Engineer: The site centres on a leucine that sits on a target helix, with hydrophobic side chains of the binder gathered around it. The target is a PadR family transcriptional regulator from Microtetraspora, possibly just one domain, and the binder is a nanobody.

Target: MWEPKNLLSPCLLLLLGERPDHGYELVRRLRPLGIVDGDTSTVYRTLRSLERHGCLCSDWAPSGTGPARRVYRITAKGQAELLSWLGTLEETRRRLDYYMRRLAPLIENRRSHPDGV

Starting nanobody: QVQLVESGGGLVQAGGSLRLSCAASGRTFSIKVMGWFRQAPGKEREIVGAIVLKIDKTYYADSVRGRVTISRDYAQNTVYLQMNSLKPEDTAVYYCAAITKSNSDDDDIPDVTVYWGQGTQVTVSS

Here is the predicted structure of the unmutated complex.
């Protein structure tokens, strides 16, 4: 209900802010964040769009045992974009917290019976 | 548009302290985040810390965590960076940034406008 759009973009910026990486590893690193739109084609499309907007840059990096891989890095503009998302995500979190506080009494009423929940 | 003026840089001995100021003018109501970045010789510009103005929440890079504090004037036009326990590796040009207009049109890729100050030199001697 109160979910921000394009969570994939801020998650990719976060991961690349932690360290530069290539696309297939970023797909793997997205799994703990629970991103629904984290399939391979969507991730690569989003990376290219972030690069086109100046939030990322990339170069080919040699691999020790395989073909060269494209490695993405966050730029200063990408870092600024990630910081802008802090405000957006915090507002969403506050709205969700408010919703959950109002939902909880509706559920907790069944557990407040004295017969031992 | 937003104009930013940094001040307070200079030469300081290792272990010392310095307080940087960033005065904002112009369309300051549009600013969502005020940030401090730095660029050392031969390195890319990197974040030092930021404050999200709507919620007064601060964020600091790991390299400076515990040694810097961002604060603001209650008039909301000036942001400060207090730096303590300075090290030679903190030597850099420090830039204030005003981050405006996160893309509220719900586009897939938000687009901010970043206004930069001219920078102020901080030099930490050993």
């Amino acid at each position: 209900m109160w979910e921000p759009k394009n969570l994939l973009s801020p998650c990719l910026l976060l991961l690349l802010g932690e360290r530069p990486d290539h696309g297939y590893e970023l797909v793997r690193r997205l799994r703990p964040l629970g991103i629904v739109d984290g399939d391979t084609s969507t991730v690569y499309r989003t990376l290219r769009s972030l690069e086109r907007h100046g939030c990322l840059c990339s170069d080919w990096a040699p691999s020790g045992t395989g073909p060269a891989r494209r490695v993405y890095r966050i730029t200063a503009k990408g870092q600024a974009e990630l910081l802008s998302w802090l405000g957006t995500l915090e507002e969403t979190r506050r709205r969700l917290d408010y919703y959950m506080r109002r939902l909880a009494p509706l559920i907790e009423n069944r557990r407040s019976h004295p017969d031992g929940v | 548009q937003v104009q930013l003026v940094e001040s307070g840089g200079g030469l300081v001995q290792a272990g010392g302290s310095l307080r940087l100021s960033c005065a904002a003018s112009g369309r300051t109501f549009s600013i969502k985040v005020m940030g401090w970045f730095r660029q050392a010789p031969g390195k890319e510009r990197e974040i030092v810390g930021a404050i999200v103005l709507k919620i007064d929440k601060t964020y600091y890079a790991d390299s400076v965590r515990g040694r810097v504090t961002i604060s603001r004037d209650y008039a909301q036009n000036t942001v400060y960076l207090q730096m303590n326990s300075l090290k030679p590796e903190d030597t850099a040009v420090y830039y204030c940034a005003a981050i405006t207009k996160s893309n509220s049109d719900d586009d897939d890729i938000p687009d901010v406008t970043v206004y930069w100050g001219q920078g102020t030199q901080v030099t930490v001697s050993s």

Analyst: That leucine is the target's L83, met by the binder's V33, I47, A50 and I99. CDR2 lies along the target's L86, E90 and E91, while CDR3 reaches toward H53 and E81. Numbering is sequential along each chain, with no antibody scheme. Every structure and binding change here is a computed prediction, not an observation.

Engineer: What does A50→Y + P110→I do to the binder?

Analyst: It is predicted to impair binding severely. In the starting sequence, A50 in CDR2 rests on the target's L83, and P110 in CDR3 on its E81 and W85. No reliable pose emerges afterward. Tyrosine may be too bulky beside L83, but either swap could be responsible.

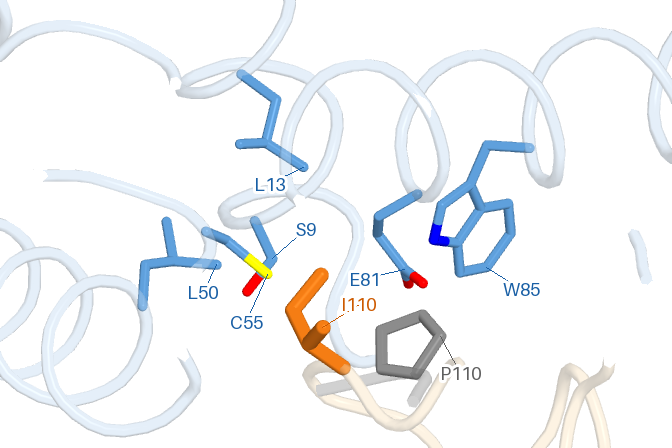
P110→I near the target's L50, C55, E81 and W85, with the old side chain gray, the new one orange and target residues blue. Each close-up shows one of several predicted models, with close polar atoms joined by dashes; the description keeps to bonds found in a majority of the models.

Engineer: And V52→I, in CDR2?

Analyst: This swap is predicted to improve binding. Valine touches the target's L86, whereas isoleucine also reaches G87 and E90, plausibly because its extra carbon fills space over the small glycine. The binder's Y59 gains a hydrogen bond to E90, though its D108 loses one to the target's S9. This design becomes the parent sequence, on which further swaps are made.

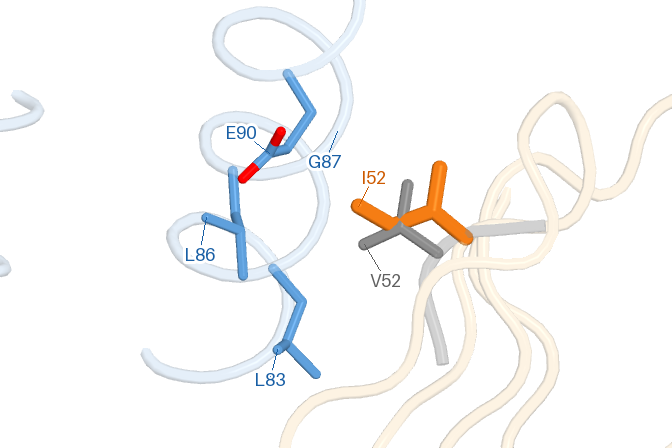
V52→I beside the target's L83, L86, G87 and E90.

Engineer: How about I52→V + K57→L + I99→T + I109→E?

Analyst: The combination is predicted to be very damaging, and the complex cannot be placed with confidence. It shortens position 52 again and removes K57's salt bridge to the target's E90. It also puts polar groups in CDR3, where I99 meets the target's A80 and L83 and I109 meets S49. Any of these could contribute.

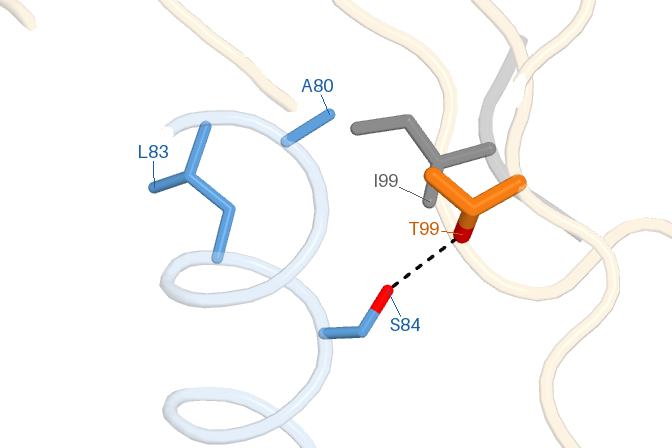
I99→T beside the target's A80, L83 and S84.

Engineer: What happens with I52→Y + S104→H + P110→W + V112→Y?

Analyst: Binding is predicted to be greatly impaired, again without a dependable pose. In the parent sequence, I52 lies against the target's helix at G87 and V112 against A80 and E81, while P110 only grazes E81 and S104 has no stable partner. Every replacement is larger, so crowding is a reasonable guess.

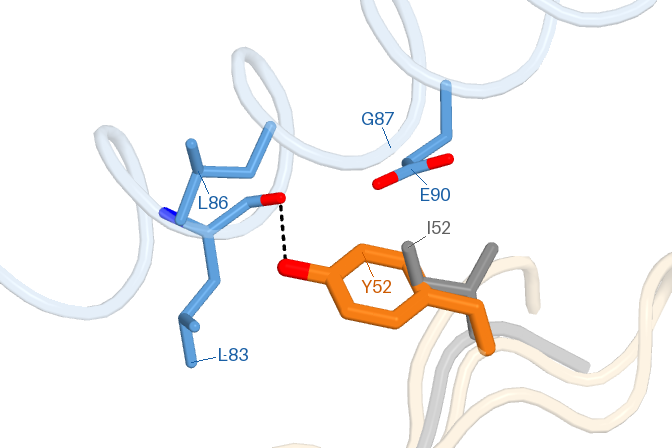
I52→Y beside the target's L83, L86, G87 and E90.

Engineer: What about I55→E in CDR2 + I109→F in CDR3?

Analyst: The pair is predicted to be advantageous. E55 keeps isoleucine's contacts with the target's E90 and R94 and adds a salt bridge to R94. Position 109 goes from touching S49 to lying against the target's L50, H53, C55 and E81, a partly hydrophobic patch that should suit a ring. The credit cannot be divided, and both enter the parent sequence.

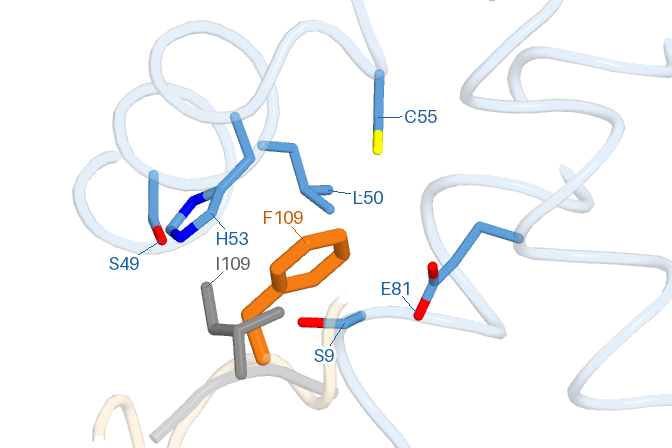
I109→F near the target's S49, L50, H53, C55 and E81.

Engineer: Does K32→R in CDR1 matter?

Analyst: It is predicted to be tolerated, with no real gain. Lysine hydrogen-bonds to the target's S84 and T88 and leans on G87. Arginine keeps only the T88 bond, while the binder's framework F37 picks up the target's Q79, perhaps offsetting the loss. K32 stays.

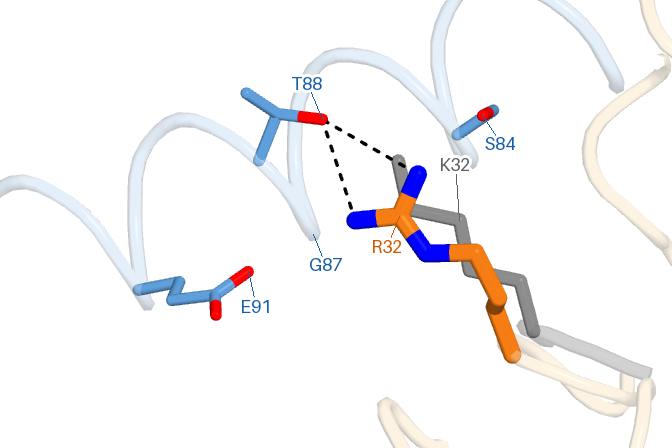
K32→R beside the target's S84, G87, T88 and E91.

Engineer: And D107→Y + F109→N, both in CDR3?

Analyst: Together they are predicted to impair binding sharply. Position 107 has no lasting contact either way. N109 trades the ring's broad packing for a hydrogen bond to the target's H53, and the binder's K32 loses part of its hold on the helix. Losing the ring is the likelier cause, though it is not isolated.

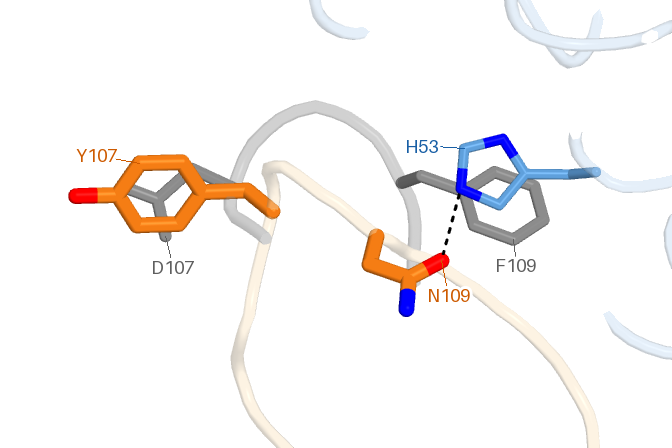
F109→N + D107→Y near the target's H53, with the old binder laid onto the new pose.

Engineer: What comes of L53→V + E55→L + T100→V + D111→G?

Analyst: This design is predicted to improve binding and becomes the parent sequence. L55 gives up the salt bridge but lies along the target's E90, E91 and R94, whose side chains have nonpolar stems. D111 has a salt bridge to the target's K77 yet sits near the like-charged E81. Glycine drops both and forms a backbone hydrogen bond to E81. The binder's F109 shifts from the target's L50 and H53 toward S9 and P10. Binder positions 53 and 100 make no consistent contact before or after, and no single swap can claim the gain.

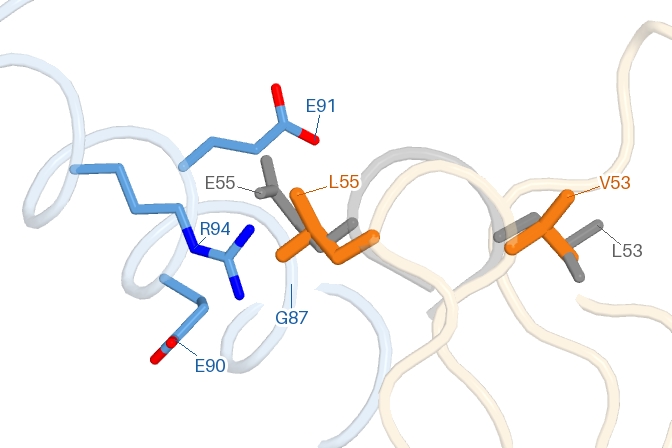
E55→L + L53→V near the target's G87, E90, E91 and R94.

Engineer: How does V112→I in CDR3 fare?

Analyst: It is predicted to leave binding about the same. Isoleucine retains valine's packing and backbone hydrogen bond with the target's E81 and also touches A80. That extra reach seems to count for little, and V112 stays.

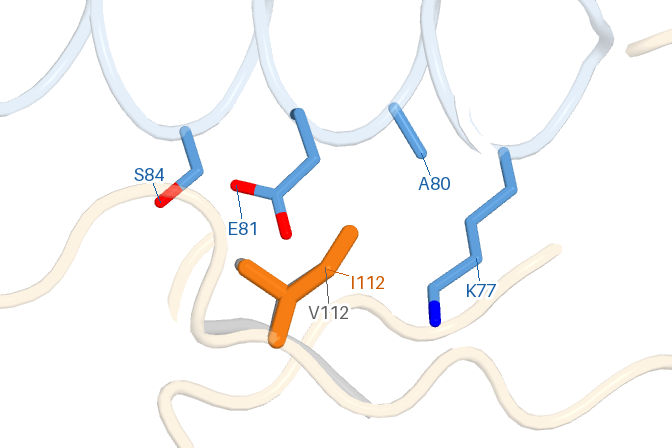
V112→I beside the target's K77, A80, E81 and S84.

Engineer: What about V33→N in CDR1 + A50→K in CDR2?

Analyst: These are predicted to be highly damaging, leaving no trustworthy pose. Both original side chains rest on the target's L83. An amide and a long, charged chain would probably be poor neighbours for a leucine, since burying them costs their contact with water.

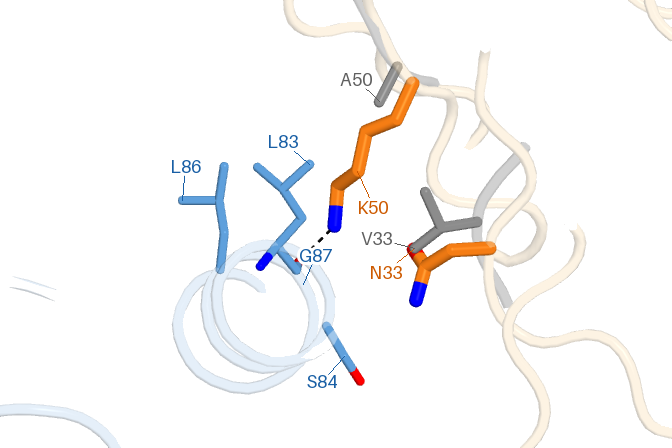
A50→K + V33→N near the target's L83, S84, L86 and G87.

Engineer: And G111→D + V112→I?

Analyst: Binding is predicted to be impaired. I112 still holds the target's A80 and E81, but D111 loses glycine's backbone bond and only brushes E81. Because V112→I alone is neutral, aspartate is the probable cause, perhaps through charge repulsion or reduced backbone freedom. G111 stays.

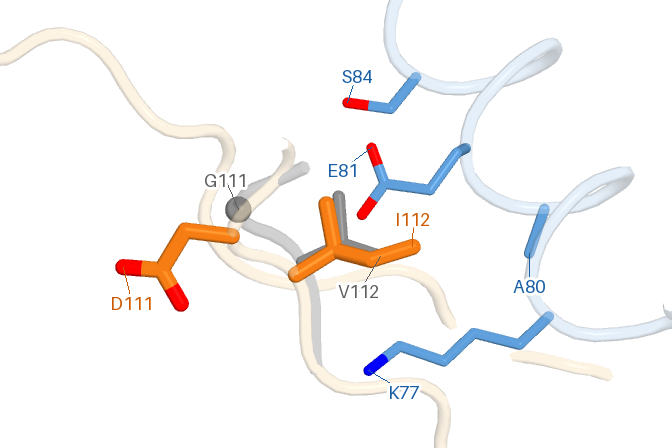
V112→I + G111→D near the target's K77, A80, E81 and S84.

Engineer: What does P110→K + V112→I do?

Analyst: It is predicted to be damaging. In the parent sequence, P110 nestles against the target's L50, H53, C55 and E81, while lysine finds no stable partner. I112 still touches A80 and E81, but the backbone bonds from binder positions 111 and 112 to E81 disappear. Suspicion falls on the lysine, given that I112 is tolerated alone.

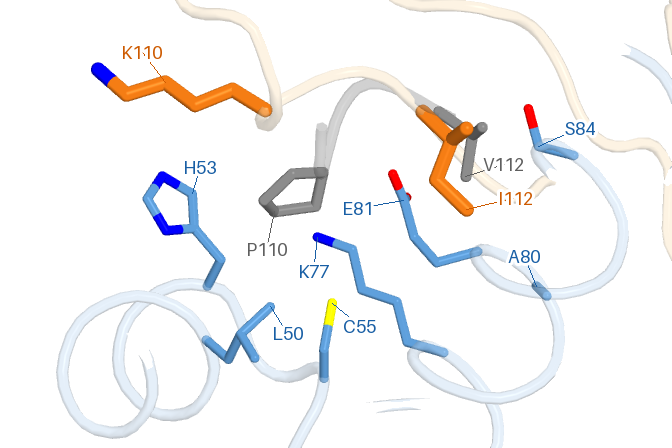
V112→I + P110→K near the target's L50, H53, C55, A80 and E81.

Engineer: How about K32→Q + L55→D + D106→F + F109→Q?

Analyst: The set is predicted to impair binding heavily. Q32 keeps the target's S84 but loses T88. D55 forms a salt bridge with R94 but leaves E90 and E91. Position 106 moves from the target's M1 to H53. F109 sits among the target's S9, P10, L13, E81 and W85, whereas glutamine only skims the surface. Lost hydrophobic packing is a plausible explanation, with the blame unresolved.

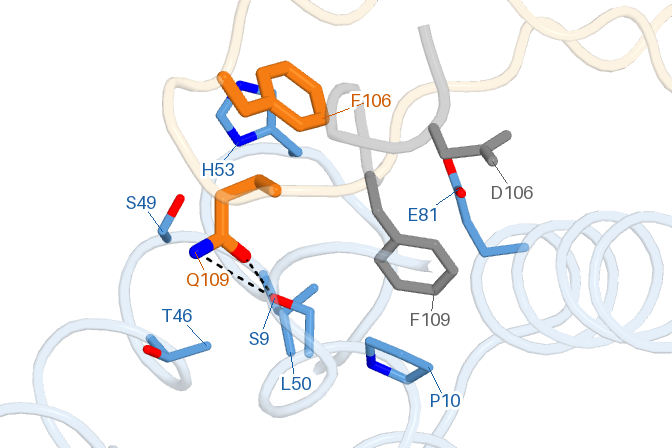
F109→Q + D106→F near the target's S9, P10, S49, L50 and H53.

Engineer: What happens with K54→R + L55→Y + I99→Y + D107→S?

Analyst: This is predicted to be severely damaging, with no credible pose to inspect. In the parent sequence, K54 forms a salt bridge with the target's E91, L55 lies beside it, I99 covers A80 and L83, and D107 touches K5. The tyrosines may not fit, but the swaps cannot be separated.

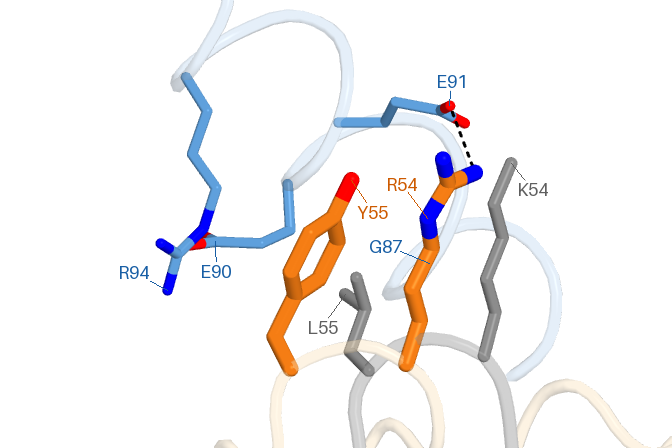
L55→Y + K54→R near the target's G87, E90, E91 and R94.

Engineer: And P110→K by itself?

Analyst: Alone, it is predicted to impair binding. Proline's contacts with the target's L50, H53, C55 and E81 vanish, and lysine makes no steady ones. The binder's F109 slides from the target's S9, P10 and L13 toward L50 and H53. Proline apparently both fills this patch and helps position the neighbouring ring.

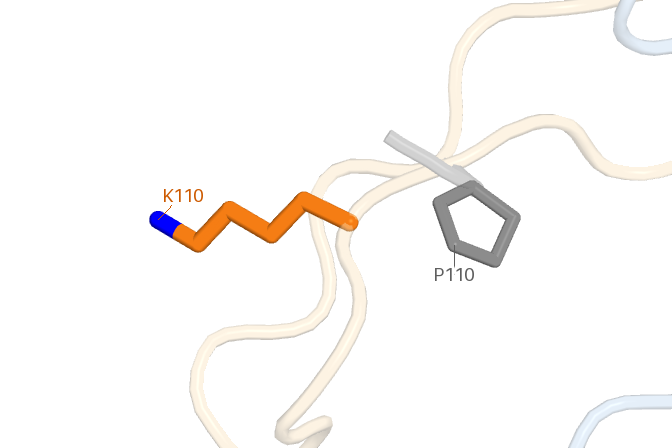
P110→K with the old binder laid onto the new pose and no target residue near enough to draw.

Engineer: What about D107→P?

Analyst: The swap is predicted to be damaging. Aspartate touches the target's K5, and proline has no regular contact. F109 again leaves the target's S9, P10 and L13 for L50 and H53, which suggests that a rigid residue here reshapes CDR3.

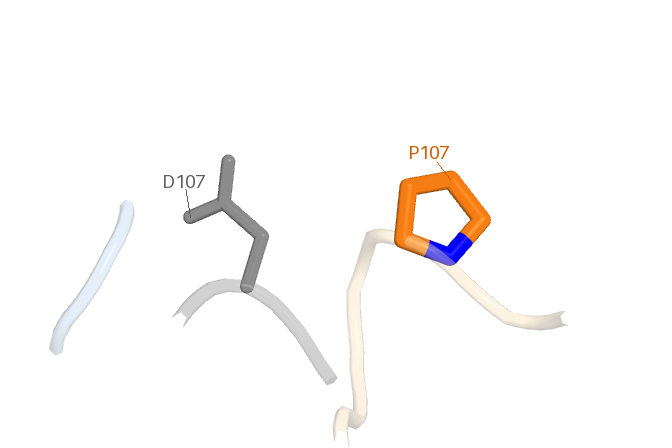
D107→P with the old binder laid onto the new pose and no target residue within drawing range.

Engineer: And D105→G + D106→N, in the same loop?

Analyst: They are predicted to be tolerated, without benefit. Position 105 stays clear of steady contact, and 106 loses its touch on the target's M1. These charges appear dispensable, and the parent sequence is unchanged.

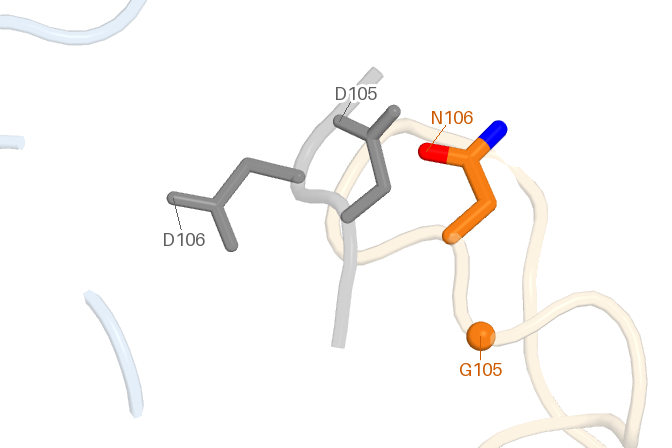
D106→N + D105→G with the old binder laid onto the new pose and no target residue close enough to show.

Engineer: Which design comes out best overall?

Analyst: It is the one carrying V52→I + L53→V + I55→L + T100→V + I109→F + D111→G. It is predicted to bind far better than the start, with moderate confidence in the modelled interface.

Final nanobody: QVQLVESGGGLVQAGGSLRLSCAASGRTFSIKVMGWFRQAPGKEREIVGAIIVKLDKTYYADSVRGRVTISRDYAQNTVYLQMNSLKPEDTAVYYCAAIVKSNSDDDDFPGVTVYWGQGTQVTVSS

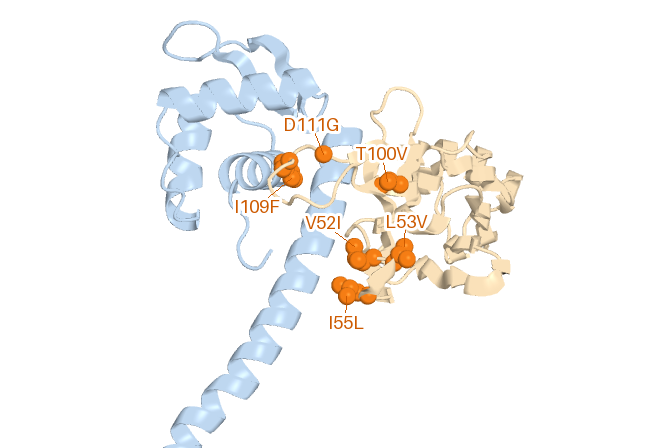
The whole final complex, with the target pale blue, the binder pale orange and side chains that differ from the start as orange spheres.

Engineer: So what does this target want from a binder?

Analyst: The predictions favor compact, nonpolar side chains around the target's L83, supplied by the binder's V33, I47, A50 and I99. Designs with bulky or polar replacements at 33, 50 or 99 lose their pose, although those swaps always come with others. Along that helix, the favored design has isoleucine at 52 over the target's G87 and leucine at 55 against E90, E91 and R94. Its K54 and K57 pair with the glutamates, and K32 bonds to S84 and T88.

In CDR3, the predictions favor phenylalanine at 109 against the target's P10, L13 and W85, then proline at 110 against L50, H53 and C55. Glycine at 111 and valine or isoleucine at 112 present their backbone to the target's E81. Positions 105 and 106 look permissive. The predictions argue against proline at 107 and lysine at 110, and probably against aspartate at 111 and polar side chains at 109.